User: The target is an antibiotic biosynthesis monooxygenase from Pseudomonas.

Target sequence: MSINAVSTLEIEWTKGIDAELAVGIRNSVAELQCLQGCHSYTLTESAGQSHRWLLSGYWLSEEAMDRHFASVAIEMLLISIGNSAAAVRFGSFSRRLGEQHGTR

Starting nanobody, numbered sequentially along the chain: QVQLVETGGGLVQAGGSLRLSCAASGNIPKIFAMGWYRQAPGKQRELVAAIFSSGRTVYADSVQGRFTISRDNAKNAVYLQMNSLTPEDTAVYFCNAIILQRRRNFEIYFYWGQGTQVTVSS

This is the structural model for those sequences.
Amino acid sequence: MSINAVSTLEIEWTKGIDAELAVGIRNSVAELQCLQGCHSYTLTESAGQSHRWLLSGYWLSEEAMDRHFASVAIEMLLISIGNSAAAVRFGSFSRRLGEQHGTR
Amino acid sequence: QVQLVETGGGLVQAGGSLRLSCAASGNIPKIFAMGWYRQAPGKQRELVAAIFSSGRTVYADSVQGRFTISRDNAKNAVYLQMNSLTPEDTAVYFCNAIILQRRRNFEIYFYWGQGTQVTVSS
């Protein structure tokens, strides 16, 4: 199975993240990981910029990636961070066929 | 840029009903979701109900079956019908909006109202 699409959600926080919220976000990532067509879903936080976290999804198809943006899991994630987040930036990237391989 | 104005709070006897309204104004690209949170003295602010652009709704367990969220897309407004109120529902109720805005990429922003007091007396 190969990765054909990548999604990103960059969360910009207005305040520090307590342990309860961090657990809730990890639970949301686990739910996202279980979505159809999801190869993996990861959470990365900046070591030097604790106000910014990145959620990355790796998908077997663009269709699976696009569907997940409307999923219950994303809706619940967005609601759960509402007390603490200023913004979320979405990114979508697709595998390019016939390109010379770089780092992918 | 986006302002949320809550109305409909007040004092009501236990067992009574109230209807909260919240309208979004300003330059509003698209609303992903609108909803209500509440904060009682000494407690954390908690989700009460939300309605997404998809039409899906969510409710806190404590209000399920008693509260109903609805929306008017033409007015960018959300409503919370609160029935069978008890003193435990006493709190400041805040409107929240999750707004999808296009700049270079899709971005989501979180906006909050000033809050409206709901007081339920015995």
């Amino acid at each position: 199975m190969s990765i054909n699409a990548v999604s990103t959600l960059e969360i910009e926080w207005t305040k520090g993240i307590d342990a309860e919220l961090a657990v809730g976000i990890r639970n949301s990532v686990a739910e996202l990981q279980c979505l159809q067509g999801c190869h993996s879903y990861t959470l990365t936080e900046s070591a030097g910029q604790s106000h910014r976290w990145l959620l990355s999804g790796y998908w077997l198809s663009e269709e699976a990636m696009d569907r997940h943006f409307a999923s219950v899991a994303i809706e619940m994630l967005l609601i759960s961070i509402g007390n603490s987040a200023a913004a979320v930036r979405f990114g979508s990237f697709s595998r390019r066929l016939g390109e010379q391989h770089g780092t992918r | 840029q986006v302002q949320l104005v809550e109305t409909g709070g007040g004092l009501v006897q236990a067992g009574g009903s109230l209807r909260l309204s919240c309208a979004a104004s300003g330059n509003i690209p698209k609303i992903f979701a609108m909803g209500w949170y509440r904060q009682a003295p000494g407690k954390q602010r908690e989700l009460v109900a939300a309605i997404f652009s998809s039409g899906r709704t969510v409710y806190a367990d404590s209000v399920q079956g008693r509260f109903t969220i609805s929306r008017d897309n033409a007015k960018n407004a959300v409503y919370l019908q609160m029935n069978s109120l008890t003193p435990e529902d006493t709190a400041v109720y805040f409107c929240n909006a999750i707004i999808l805005q296009r700049r270079r990429n899709f971005e989501i922003y979180f906006y909050w109202g000033q809050g409206t007091q709901v007081t339920v007396s015995s």

Reply: All structures and binding effects here are predicted by computation rather than measured in a laboratory.

User: Would changing the nanobody's I to L at position 98 and F to L at position 110 tighten or loosen its grip?

Reply: Loosen it greatly, by prediction. In the starting design, our baseline, both CDR3 residues touch target L78, and F110 also reaches target I81, G82, A85, A87 and V88. The variant has no reliable pose, and neither substitution can be blamed individually.

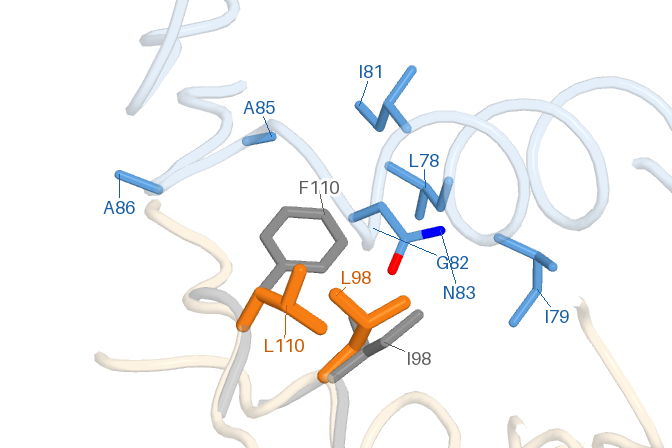
I to L at position 98 and F to L at position 110, overlaid on the earlier pose near target L78, I81 and G82, with old side chains gray, new ones orange and target residues blue. Only one of the repeated predictions is pictured each time, with dashes for its possible hydrogen bonds; the discussion ignores those that don't recur across predictions.

User: True or false: with F to N at position 106 and Y to R at position 109, binding is weaker than the baseline's.

Reply: False; it is predicted to be tighter. Both CDR3 positions keep their contacts: 106 packs against target F90 and hydrogen-bonds with it backbone to backbone, while 109 touches target A87. Those contacts don't explain the gain. This variant becomes the baseline.

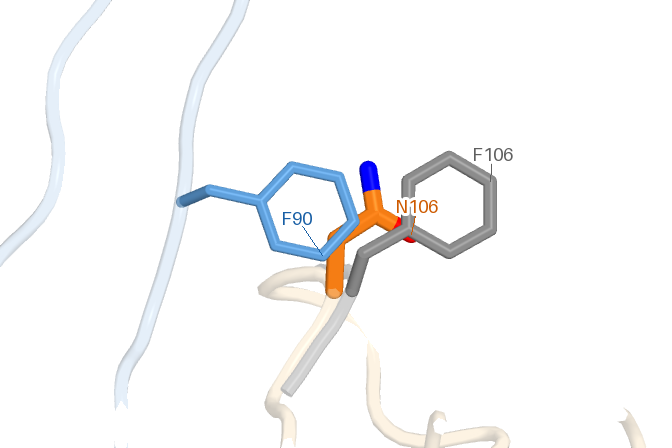
F to N at position 106, beside target F90.

User: Are F to A at position 52 and E to S at position 107 worth keeping?

Reply: Not especially; predicted binding barely changes. In CDR2, A52 loses target I79, though binder A33 picks it up. S107 gives up a salt bridge with target R89 but also removes a negative charge near target E12. These effects may cancel, and the baseline stays.

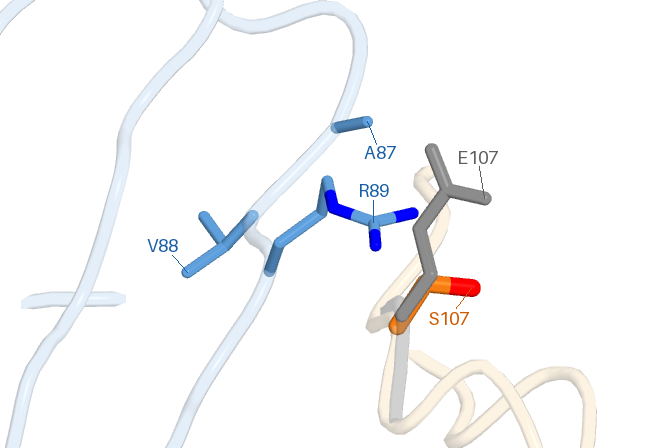
E to S at position 107, near target A87, V88 and R89.

User: Does the nanobody bind better with F to L at position 52?

Reply: No, about the same in the model. Leucine covers target E75 and I79 as phenylalanine does, so a ring seems unnecessary here. We keep the baseline.

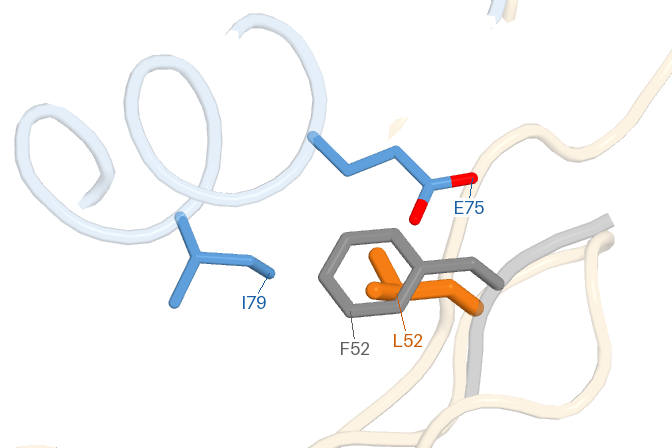
F to L at position 52, beside target E75 and I79.

User: Do N to Q at position 105 and I to P at position 108 reduce the hold?

Reply: Yes, the predicted hold is reduced, so both are dropped. Q105 loses contact with target R89. P108 loses target L78 and the backbone hydrogen bond with target V88. Proline has no amide hydrogen to donate, which plausibly disrupts CDR3's pairing with the target strand, although either substitution could contribute.

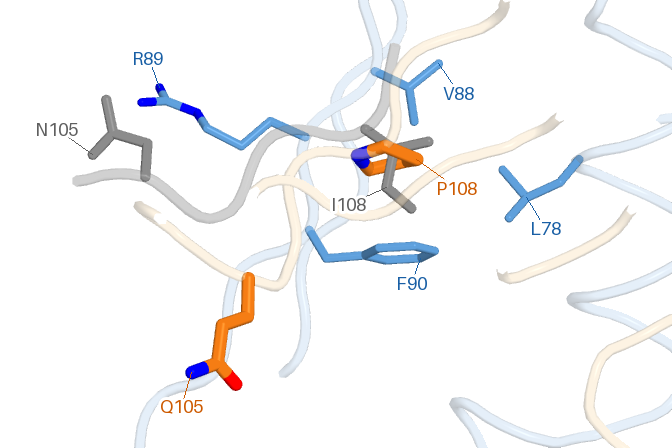
N to Q at position 105 and I to P at position 108, near target V88, R89 and F90.

User: Is I to L at position 98, alone, an upgrade?

Reply: Yes, a predicted upgrade, and the new baseline. L98 only grazes target L78, while binder F110 trades L78 for target A86. Moving the side chain's branch point may let that ring settle better, but the contacts give no clear explanation.

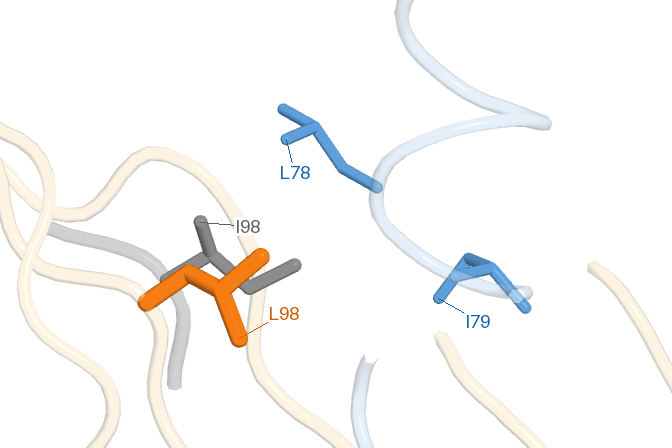
I to L at position 98, near target L78 and I79.

User: Would A to V at position 50 tighten or loosen the grip?

Reply: Probably neither, the model says. This CDR2 position touches target I79 either way, and binder V58 now does too. The extra bulk seems tolerated without helping, so A50 stays.

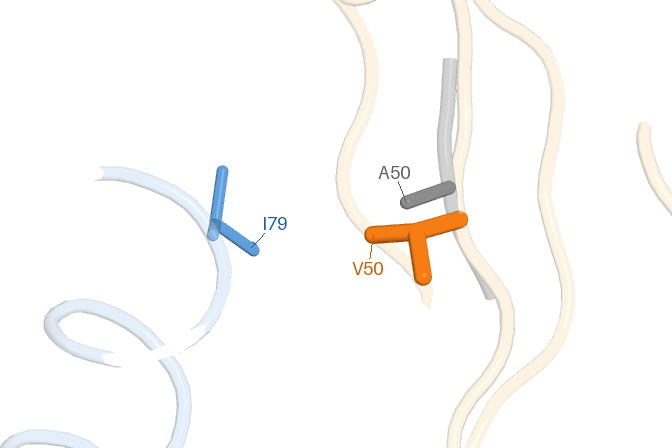
A to V at position 50, beside target I79.

User: True or false: F to L at position 110, alone, weakens binding.

Reply: True, predicted binding is far weaker, so F110 stays. Leucine keeps target G82, A85 and A86, including the backbone hydrogen bond with A86, but loses I81, A87 and V88. The broad ring probably fills the space between the target's helix and strand better. This substitution could also account for the first variant's decline.

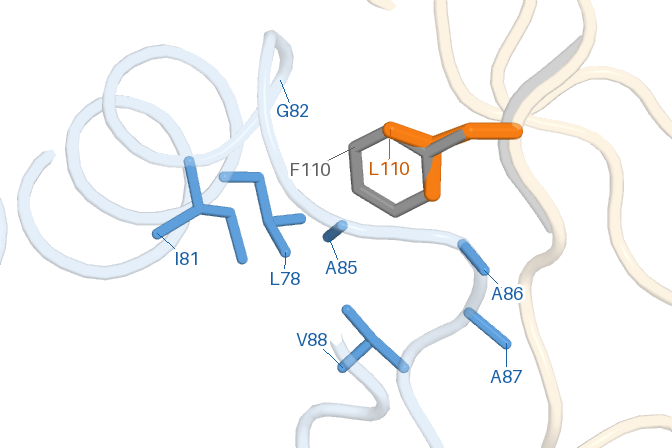
F to L at position 110, among target I81, G82 and A85 through V88.

User: Are F to Y at position 32 and F to S at position 52 worth adopting?

Reply: Not really; computed binding hardly moves. In CDR1, Y32 keeps the contact with target L78. S52 loses target I79 but gains a hydrogen bond to target E75, perhaps an even trade. The baseline stands.

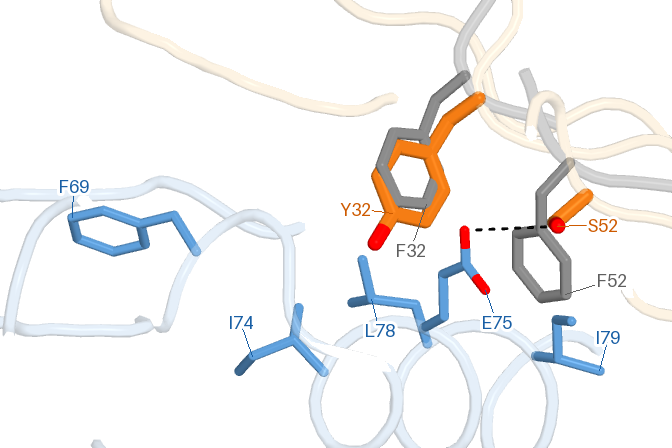
F to Y at position 32 and F to S at position 52, near target E75, L78 and I79.

User: Is binding better with R to Y at position 109?

Reply: No, it is predicted to be worse, so R109 stays. Both residues touch target A87, while binder E107 shifts from A87 toward target R89. Arginine's charge may suit the nearby acidic target E12, though no salt bridge appears. This reversal suggests R109 contributed to the earlier paired gain.

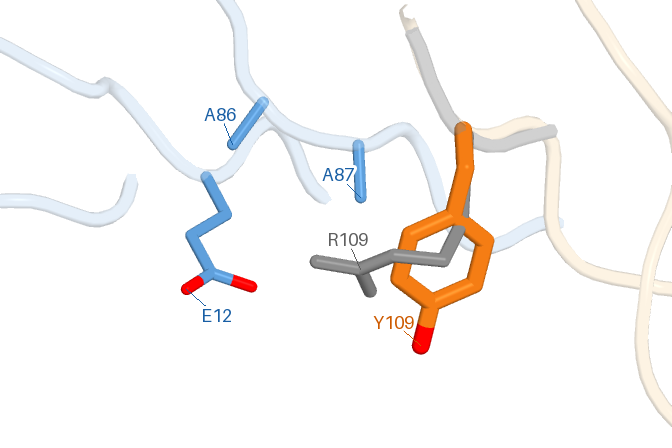
R to Y at position 109, near target E12, A86 and A87.

User: Do R to T at position 56 and N to D at position 106 weaken the hold?

Reply: No, the modelled hold is essentially unaffected. In CDR2, T56 loses target V72 and replaces a salt bridge to target E75 with a hydrogen bond, which may suffice. D106 keeps the packing and backbone bond with target F90. Neither is carried forward.

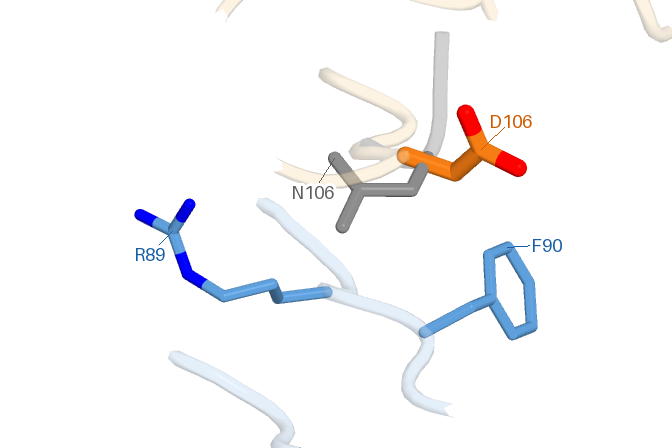
N to D at position 106, near target R89 and F90.

User: Is V to I at position 58 an upgrade?

Reply: No, a sideways move by prediction. This CDR2 valine only brushes target M76, whereas isoleucine rests against both M76 and I79. The added contact apparently counts for little, and V58 stays.

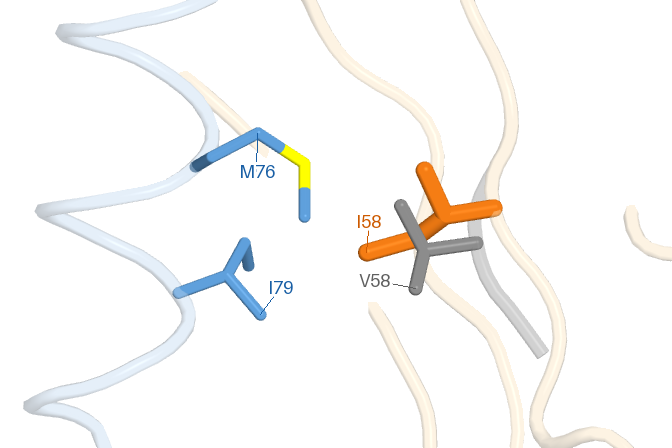
V to I at position 58, beside target M76 and I79.

User: Would N to W at position 106 with R to Y at position 109 tighten or loosen the grip?

Reply: Likely neither, in the prediction. W106 keeps both interactions with target F90, and Y109 still touches target A87. Since Y109 alone fares worse, tryptophan may compensate, perhaps through its larger surface. The baseline is unchanged.

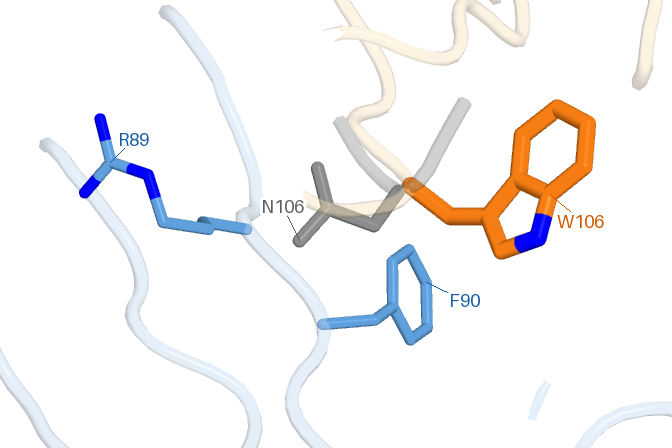
N to W at position 106, near target R89 and F90.

User: True or false: V to L at position 58 makes binding less tight.

Reply: False; predicted binding is roughly equal. Leucine meets target M76 more fully than valine but, like isoleucine, brings no benefit. We keep V58.

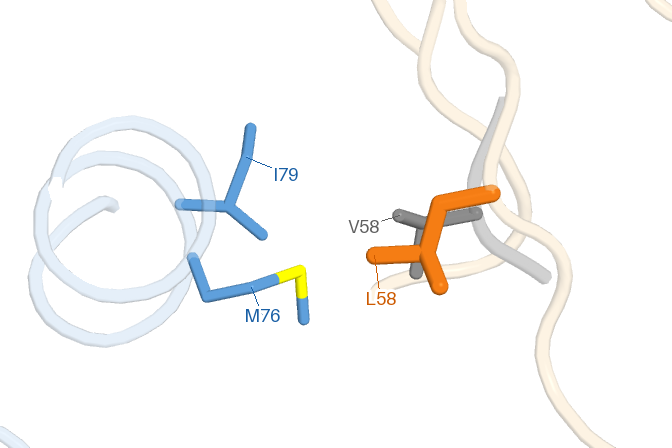
V to L at position 58, near target M76 and I79.

User: Would F to R at position 52 and N to Y at position 106 be worth keeping?

Reply: No, predicted binding declines sharply. R52 still touches target E75 and I79 and adds a salt bridge to E75, while Y106 retains the interactions with target F90. The contacts don't explain the drop. Position 106 accommodates other rings, so burying a charge against hydrophobic I79 is the likelier cause, but it isn't tested alone.

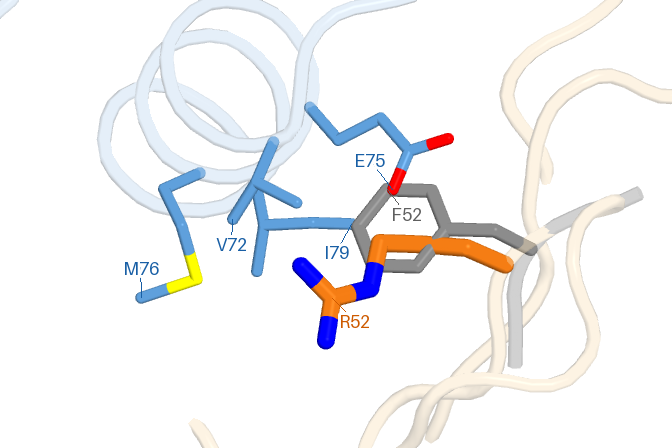
F to R at position 52, near target E75 and I79.

User: Does the nanobody bind better with F to V at position 52 and I to A at position 108?

Reply: Yes, better in the model, making this the baseline. V52 keeps target E75 and I79. A108 retains the backbone bond with target V88 but leaves target F90, which binder F32 now touches. Binder V58 gains target I79, and framework R45 gains a hydrogen bond to target N83's backbone, although F110 loses target A87 and V88. Smaller side chains may let the surfaces settle together, but the credit belongs to the pair.

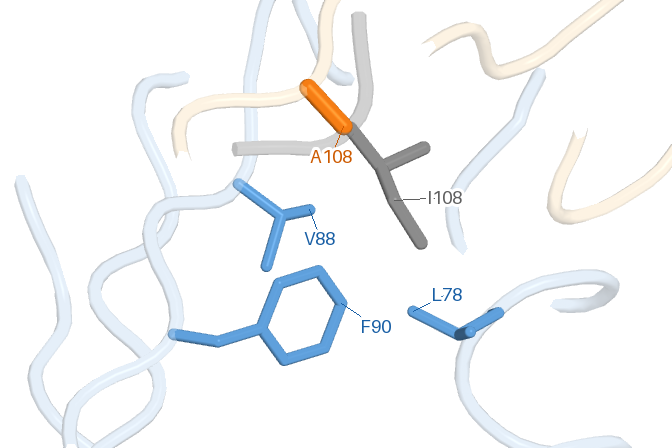
I to A at position 108, near target L78, V88 and F90.

User: Do V to Y at position 52 and R to W at position 109 reduce the hold?

Reply: Yes, the computed hold weakens, and both are discarded. Y52 adds hydrogen bonds to the backbone of target E75 and I79, but binder R56 loses target V72. W109 still touches target A87. Crowding at 52 or the lost charge at 109 could be responsible.

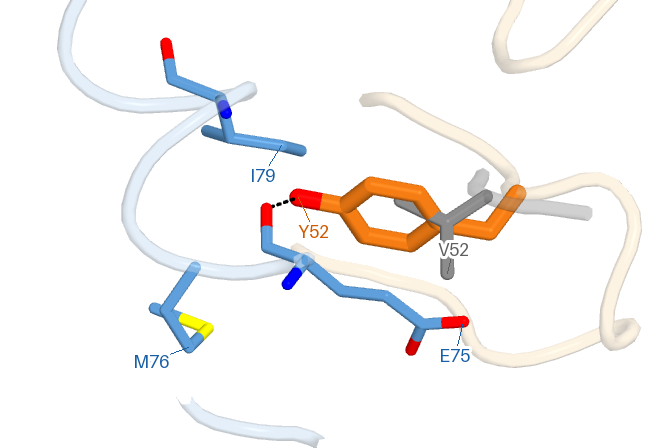
V to Y at position 52, near target E75, M76 and I79.

User: Is V to S at position 52 with N to D at position 106 an upgrade?

Reply: No, the prediction is level, so the baseline remains. S52 again trades target I79 for a hydrogen bond to target E75, with binder A33 covering I79. D106 swaps packing against target F90 for R89 but keeps its backbone bond with F90, which may be what matters.

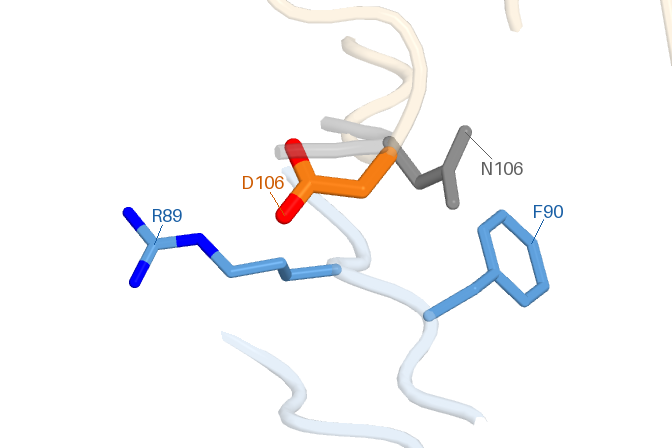
N to D at position 106, beside target R89 and F90.

User: On this baseline, would V to I at position 58 tighten or loosen the grip?

Reply: Neither, going by the prediction. Valine already reaches target M76 and I79, so isoleucine finds no new partner, and V58 stays.

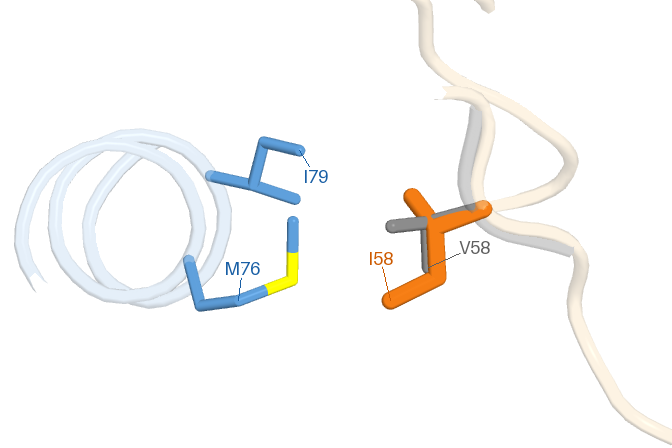
V to I at position 58, next to target M76 and I79.

User: Which design is best overall, and what does this target want?

Reply: The current baseline is best, with a confidently modelled interface and far better predicted binding than the start. It carries F to V at position 52, I to L at position 98, F to N at position 106, I to A at position 108 and Y to R at position 109.

Its sequence is: QVQLVETGGGLVQAGGSLRLSCAASGNIPKIFAMGWYRQAPGKQRELVAAIVSSGRTVYADSVQGRFTISRDNAKNAVYLQMNSLTPEDTAVYFCNALILQRRRNNEARFYWGQGTQVTVSS

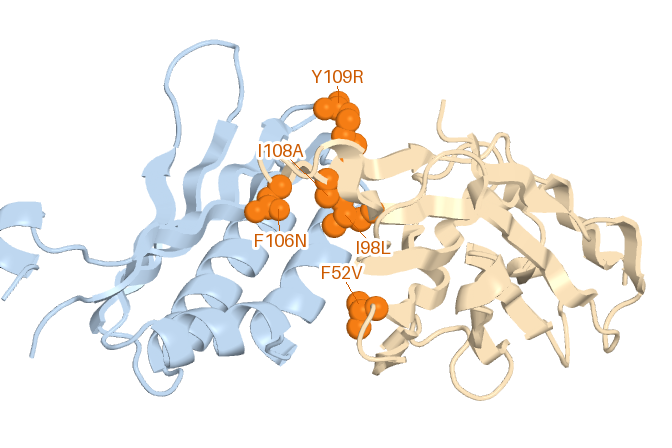
The whole final complex, with the target pale blue, the binder pale orange and side chains that differ from the start as orange spheres.

The predictions favor a CDR3 that pairs with the target strand, through backbone hydrogen bonds from binder 106, 108 and 110 to target F90, V88 and A86. They favor phenylalanine at 110, against target I81, G82 and A85, with leucine at 98 and arginine at 109. Position 106 accepts varied side chains, and alanine suffices at 108.

Along the target helix, they favor modest hydrophobic residues at binder 50, 52 and 58 around I79, with polar partners for E75 at binder 54 and 56. Framework Y37, R45 and W112 meet target N83.

Extra bulk at 50 or 58 brings no predicted gain. The clearest thing to avoid is shrinking F110 to leucine, followed by tyrosine alone at 109. Proline at 108 and arginine or tyrosine at 52 are also suspect, though each appears only alongside another substitution.